User: What is the target, and where does the binder sit?

Expert: It is a STAS/SEC14 domain-containing protein from a Candidatus Thermofonsia Clade 1 bacterium, possibly just one domain of it. The site combines a largely hydrophobic helical surface with neighbouring loops. All structures and binding outcomes here come from computation, and nothing has been measured.

User: Here is the target sequence: MPISLDPHVAQKILFQRYVAPVNPEEDMLAAVQAIRDFAQQVQGNFFVISDARQFPVTFDVLVEALDLVRRQLVGVPVRFVVIGTDEMIRLAAEAIAQRQYGGFEAGKVFATDQEAFAYCLAELQKTA

And here is the starting minibinder: DMTLFVEEIEIAPDITDKEIGKLVEKVVEKYRKKYPAEKYKVNHLILVKGPFLIVYVGVKKKPN

A model of the two together, with the target as the first chain:
């Protein structure tokens, strides 16, 4: 199952939605490739919003996701935002900031699309 | 389906990545001995936060 993608190039926001049923390996690879592709279309820092509300993230999936981000996105100026309420998601957001996982800015977690978008727009305006 | 264990180890501020790796391996091997690979998948994730190394260990029974 591919993820649903909604790139907002002018605003430097890539929106991704995981749609059930989720195939974790295939869908996470597609999500990471979309981030790499989006990085070619924008300059400077950008946000990815990942809607994981339909993705039942387990600990082993989380470990795999962090390894994938480390291997594929090191050096990419992406900032991570996730829509979800799961404790695994909160652990992922903290872990991604660790040097061993690439040293990204710590991820932010929101409950809704509207909150996630508003956060990203406010943050990007601070650097304009 | 995964059982999650958390272990916290106090570390020196000048600890090296190699030394952290050895501590993590020691923790993970304890769980691999208790949960043999024939029946279980054992995974882990670490956080280094100030003077602490935190090791999360996930254990899941393999399908038959």

How do they meet?

Expert: The binder's second strand lies along the target's Gln98 to Tyr101 loop, with side chains reaching helical residues such as Phe59 and Leu91. Each round is compared with the template, meaning the best design so far.

User: The first mutation is K49F. Binder Lys49 packs against target Glu94 and forms a salt bridge with it. What happens?

Expert: Predicted binding is essentially unchanged, so the template stays. Phe49 keeps the packing without the charge pair, suggesting that this salt bridge adds little.

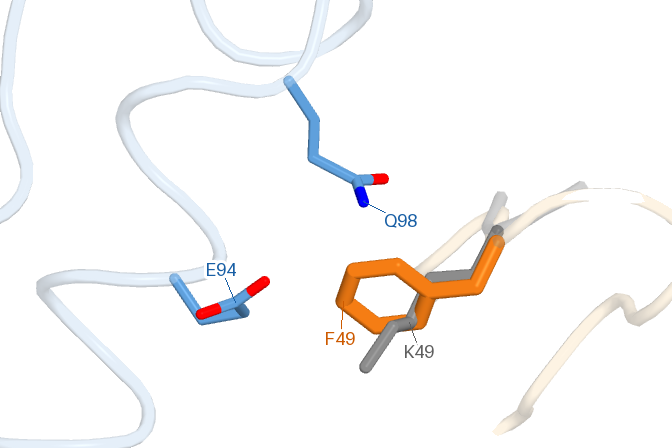
K49F near target Glu94 and Gln98, with the old side chain gray, the new one orange and target residues blue. Each close-up shows one of several predicted models, with close polar atoms joined by dashes; some don't hold up in repeat predictions, and the text doesn't count them.

User: What about V48T? Binder Val48 makes a backbone hydrogen bond to target Gln98.

Expert: Again predicted binding holds level, and Val48 stays. Threonine keeps that bond, though binder Ile46 loses its bond to target Tyr101. A backbone contact probably tolerates such a similarly shaped side chain.

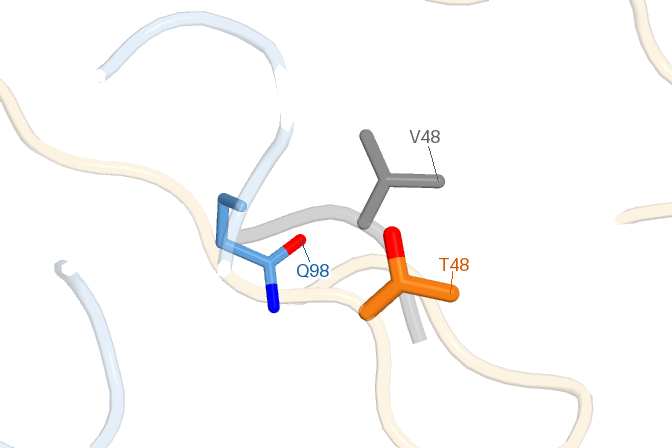
V48T beside target Gln98.

User: And L47A? Binder Leu47 rests on target Leu91, Glu94, Ala95 and Gln98.

Expert: Predicted binding is greatly reduced, and the mutation is dropped. The binder has no reliable placement, likely because a methyl group cannot cover the surface that leucine does.

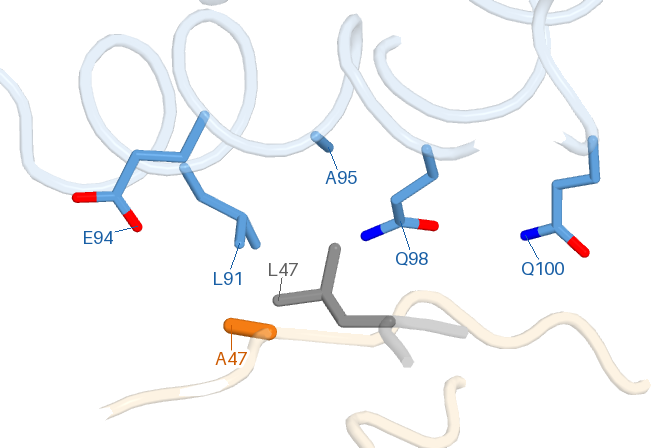
L47A with target Leu91, Glu94, Ala95, Gln98 and Gln100.

User: Next come L4F and L45Y together. Binder Leu4 touches target Phe59, while Leu45 nestles among target Phe59, Leu62, Leu66, Leu91, Ala95 and Tyr101.

Expert: The pair greatly reduces predicted binding and is discarded. No dependable pose emerges. The larger rings may crowd the interface, but this round cannot separate their effects.

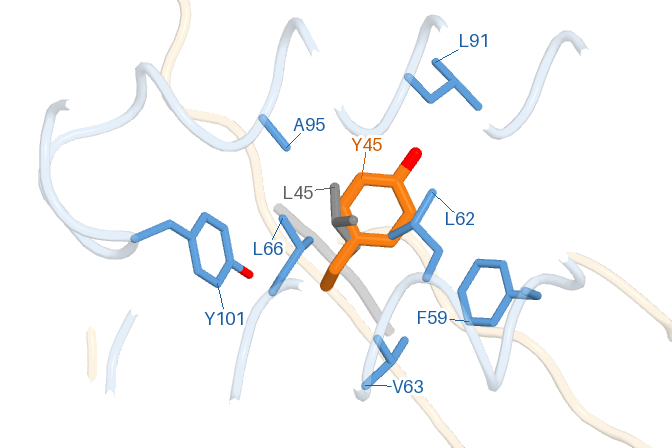
L45Y, from the double mutant, with target residues including Phe59, Leu62 and Leu91.

User: What does L45Y do alone, in that same hydrophobic pocket?

Expert: Predicted binding is plainly reduced, so Leu45 stays. The pose is again uncertain, and tyrosine is probably too bulky or polar for the pocket. The milder drop hints that L4F added to the previous loss.

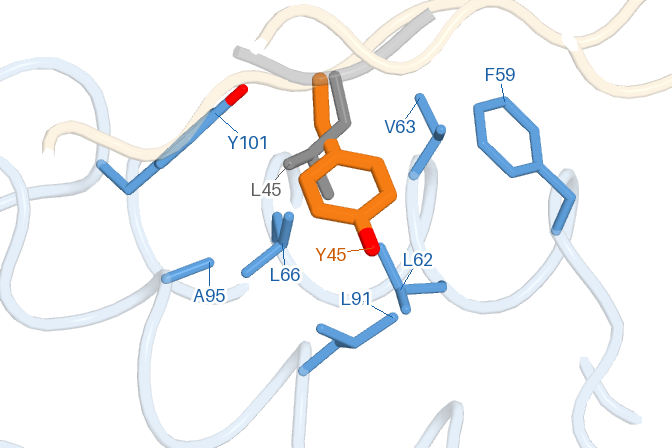
L45Y with target residues including Phe59, Leu62, Leu66 and Leu91.

User: Suppose L45Y comes with Y56I. Binder Tyr56, on the third strand, lies against target Phe59 and Leu91, beside the Leu45 pocket.

Expert: There is a large reduction in predicted binding, and neither is kept. The binder's position is unresolved. Since this fares worse than L45Y alone, Tyr56 probably supplies useful coverage.

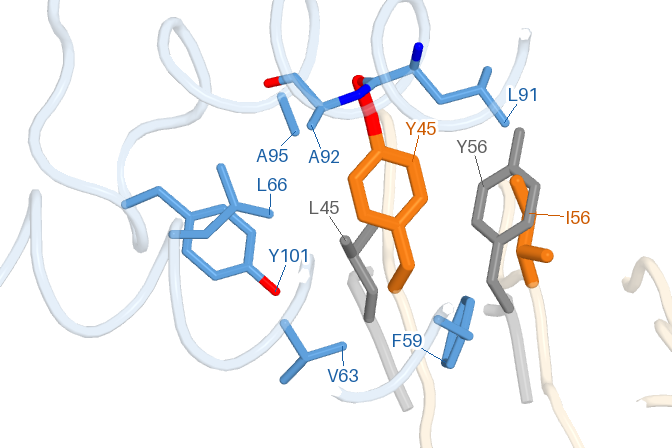
L45Y and Y56I with target residues including Phe59, Leu91 and Tyr101.

User: How about I46G? Binder Ile46 hydrogen-bonds through its backbone to target Gln100 and Tyr101, and packs on Gln100.

Expert: Predicted binding falls sharply, so the template stands. No convincing complex forms. Glycine removes the side-chain packing and may make the strand too flexible to hold its backbone bonds.

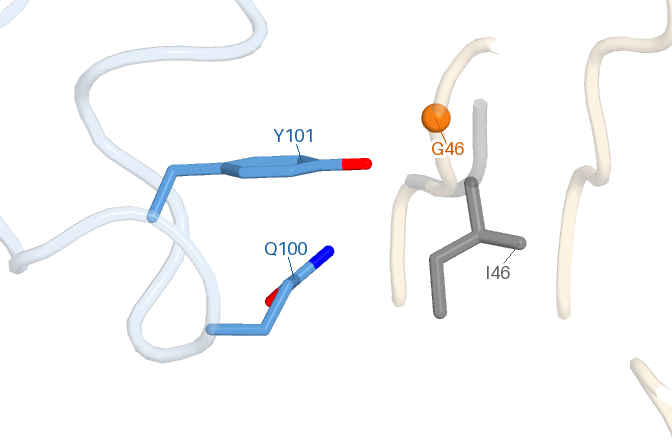
I46G laid onto the earlier design's pose, with target Gln100 and Tyr101.

User: What does L45E do, replacing the leucine among target Phe59, Leu62 and their neighbours?

Expert: It plainly reduces predicted binding and is set aside. The pose cannot be trusted, plausibly because burying a carboxylate among hydrophobic residues is costly.

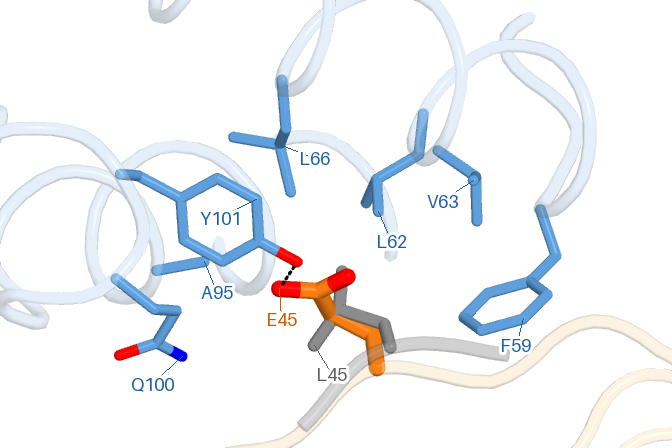
L45E with target residues including Phe59, Leu62 and Leu66.

User: Now M2E. Binder Met2, in a loop, leans on target Phe59 and Asp60.

Expert: Predicted binding is plainly improved, and this becomes the template. Glu2 still packs on Phe59 and hydrogen-bonds to the backbone of Phe59 and Asp60. Carboxylates suit the exposed backbone NH groups at the start of a helix, which may outweigh the repulsion from nearby Asp60.

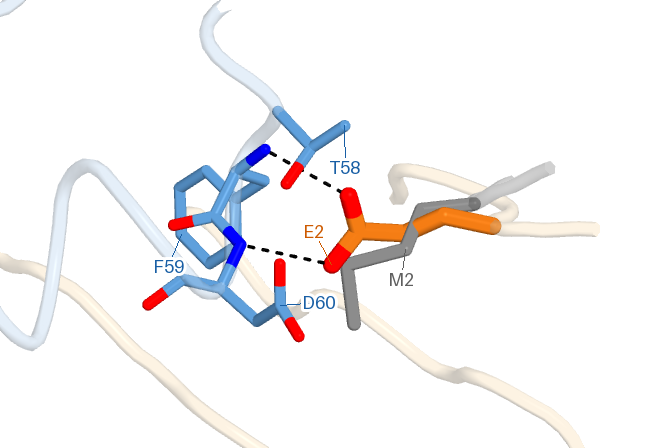
M2E with target Thr58, Phe59 and Asp60.

User: What about D17Y with H44D? Binder Asp17, on the helix, forms a salt bridge with target Arg99, and binder His44 only grazes target Phe59 and Val63.

Expert: Together they plainly improve predicted binding, and both enter the template. Tyr17 packs against Arg99, while Asp44 remains marginal. An aromatic ring can pair well with arginine, but neither mutation is tested alone, so the credit is unassigned.

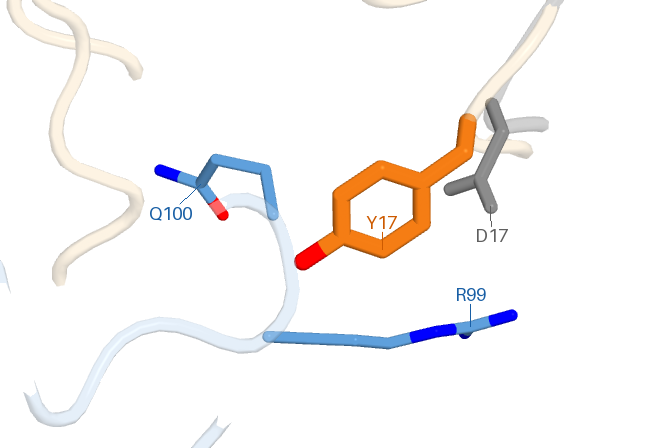
D17Y, from the double mutant, with target Arg99 and Gln100.

User: Then D44E, where binder Asp44 just brushes target Phe59 and Val63?

Expert: The change leaves predicted binding about the same, and Asp44 remains. Glu44 also skims target Tyr101, but such faint contacts probably matter little.

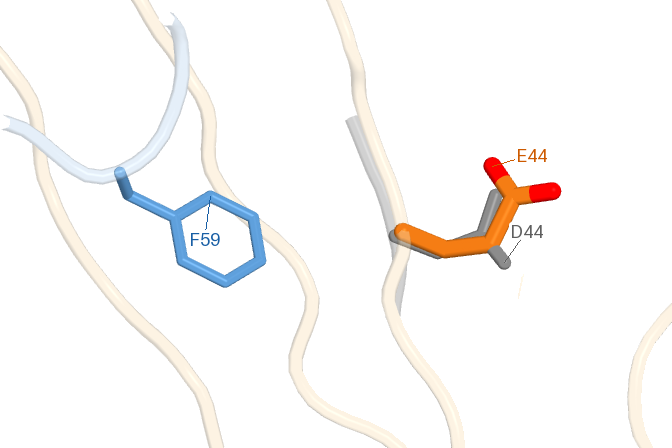
D44E near target Phe59.

User: Consider I46P with V48R. The binder backbone here bonds to target Gln100 and Tyr101 through Ile46, which also packs on Gln100, and to Gln98 through Val48.

Expert: Predicted binding is plainly reduced, so both are dropped. The backbone bonds persist, but Pro46 lacks the Gln100 packing and binder Leu47 loses touch with target Glu94. Proline may distort the strand, although Arg48 could also contribute.

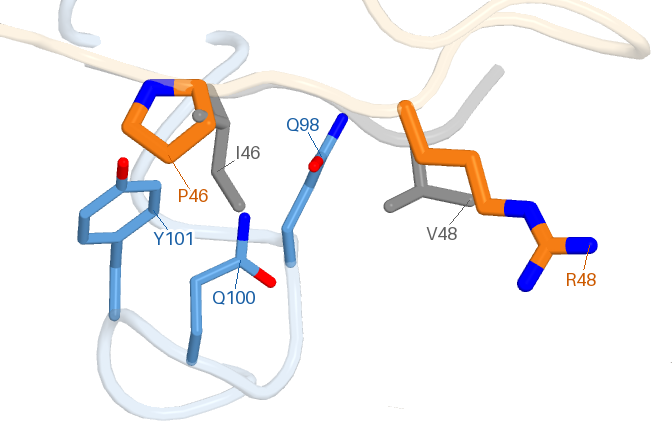
I46P and V48R with target Gln98, Gln100 and Tyr101.

User: And Y17S with Y56R? Binder Tyr17 lies against target Arg99, and Tyr56 against target Phe59 and Leu91.

Expert: Both tyrosines stay, because predicted binding is plainly reduced. Ser17 hydrogen-bonds to Arg99, and Arg56 still reaches Phe59 and Leu91. Lost aromatic surface at either position, or a charge on that hydrophobic patch, could be responsible.

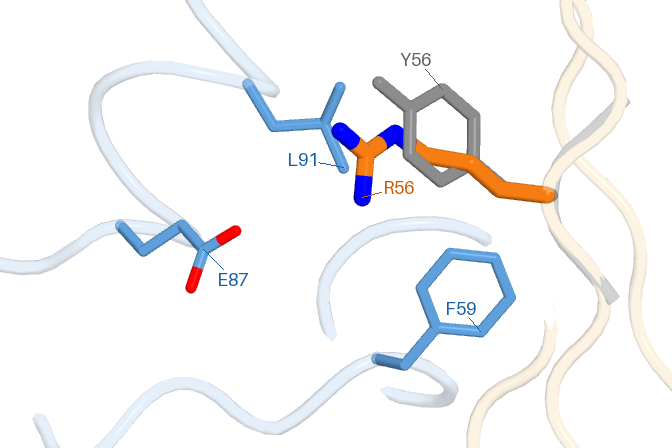
Y56R, from the double mutant, with target Phe59, Glu87 and Leu91.

User: What about L4F alone? Binder Leu4, on the first strand, contacts target Phe59.

Expert: A plain reduction in predicted binding keeps it out of the template. Phe4 touches Phe59 and also target Met88, so the contacts do not explain the loss. The ring may simply fit less comfortably.

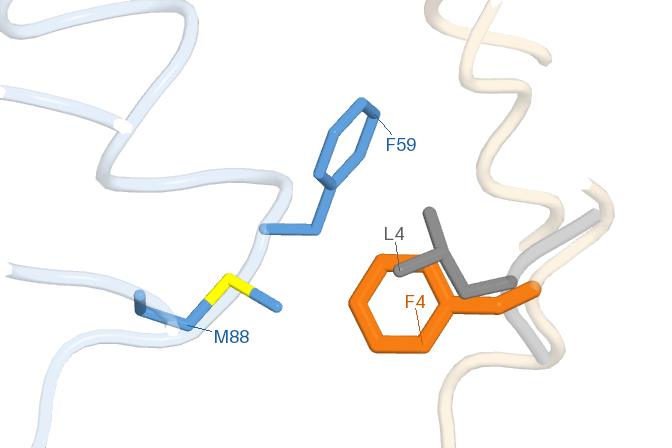
L4F with target Phe59 and Met88.

User: Next is L47E. In this template, binder Leu47 sits on target Glu94, Ala95 and Gln98.

Expert: Predicted binding is greatly reduced, and leucine stays. No reliable pose is found. Like alanine, glutamate probably gives too little hydrophobic coverage, and it may also repel Glu94.

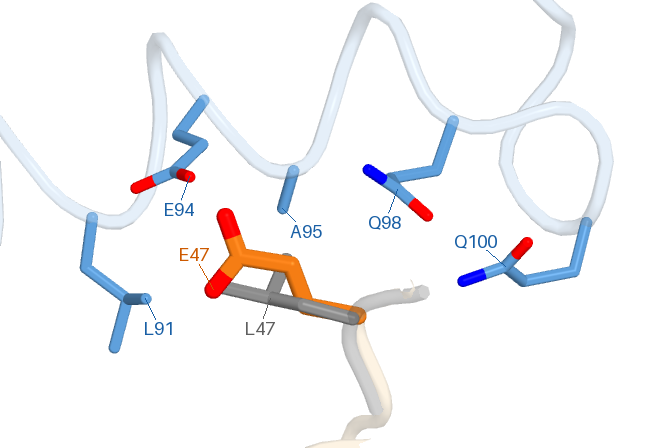
L47E laid onto the earlier design's pose, with target residues including Glu94, Ala95 and Gln98.

User: How do I46S and L47I fare together? Binder Ile46 meets target Gln100 and Tyr101, and Leu47 covers target Glu94, Ala95 and Gln98.

Expert: They plainly reduce predicted binding and are not kept. Ile47 retains leucine's partners. Ser46 bonds to Gln100 through backbone and side chain, but loses the packing and the Tyr101 bond, while binder Leu45 slips off target Leu62. Serine's small size is a plausible cause, though isoleucine's different branching may matter too.

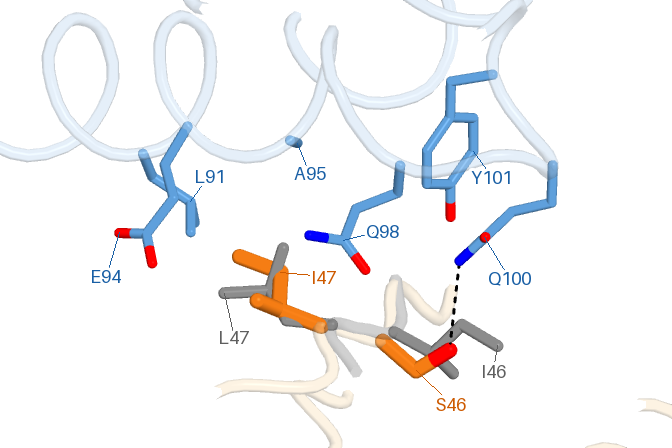
I46S and L47I with target residues including Glu94, Gln98, Gln100 and Tyr101.

User: What happens with L45K, in the pocket that target Phe59, Leu62 and Leu91 help form?

Expert: The reduction in predicted binding is large, so Leu45 remains. The binder finds no credible placement. Alongside tyrosine and glutamate, lysine suggests that this pocket disfavors polar groups, whatever their charge.

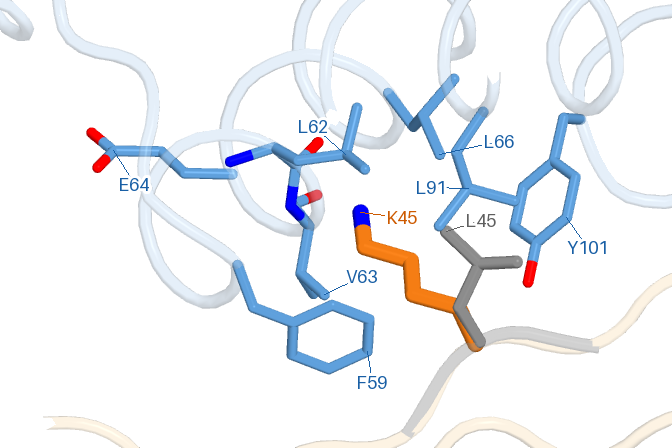
L45K laid onto the earlier design's pose, with target residues including Phe59, Leu62 and Leu91.

User: And E2K? Binder Glu2 bonds to the backbone of target Phe59 and Asp60 and packs on Phe59, close to Asp60's negative charge.

Expert: Predicted binding is plainly reduced, and Glu2 stays. Lys2 makes no lasting contact with the target, despite being opposite in charge to Asp60. Accepting backbone hydrogen bonds seems to matter more here than charge pairing.

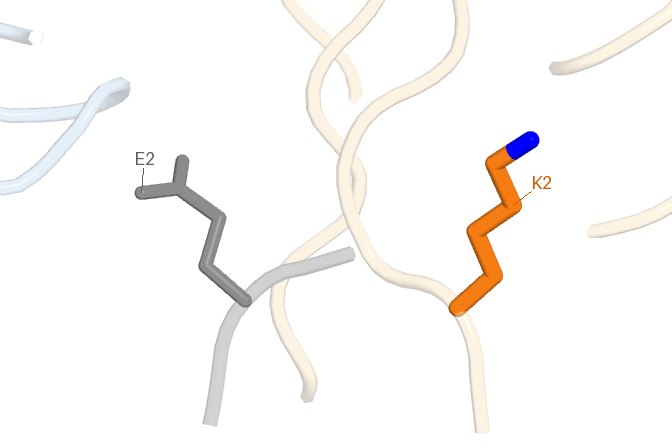
E2K with the old binder laid onto the new pose and no target residue close enough to draw.

User: What about I46Y? Binder Ile46 packs on target Gln100, with backbone bonds to it and to Tyr101.

Expert: It plainly improves predicted binding and becomes the template. Tyr46 keeps those interactions, while binder Leu45 loses contact with target Leu66 and Ala95, so the contacts do not explain the gain. A large residue that favors strands may steady the backbone, consistent with the losses in the glycine, proline and serine variants.

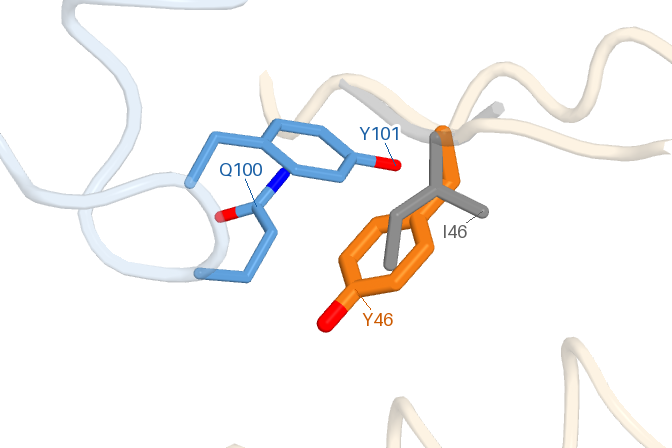
I46Y with target Gln100 and Tyr101.

User: Which design is best overall?

Expert: That one, carrying M2E, D17Y, H44D and I46Y. Its predicted binding is greatly improved over the start, and its interface is modelled with confidence.

Its sequence is: DETLFVEEIEIAPDITYKEIGKLVEKVVEKYRKKYPAEKYKVNDLYLVKGPFLIVYVGVKKKPN

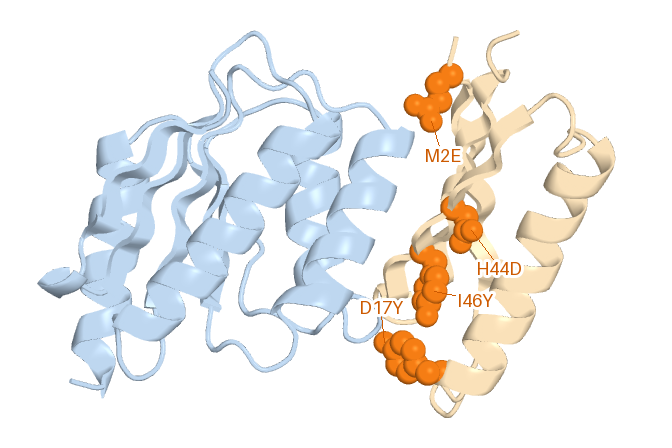
The final complex, with the target pale blue, the binder pale orange and side chains that differ from the start as orange spheres.

User: So what does this target want from a binder?

Expert: The predictions favor a strand whose backbone, at binder positions 46 and 48, bonds to target Gln98, Gln100 and Tyr101. Leucine is preferred at binder position 45, facing target Phe59, Leu62 and Leu91, and at 47, covering target Glu94, Ala95 and Gln98. Tyrosine does best at 46, against target Gln100.

Around that core, they favor binder Glu2 at the backbone of target Phe59 and Asp60, with Leu4 and Tyr56 on Phe59. Binder Tyr17 against target Arg99 is supported only together with Asp44. Binder positions 44, 48 and 49 tolerate the single substitutions tried.

They disfavor charges at binder position 45 or tyrosine there, alanine or glutamate at 47, glycine and probably proline or serine at 46, phenylalanine at 4, and lysine at 2.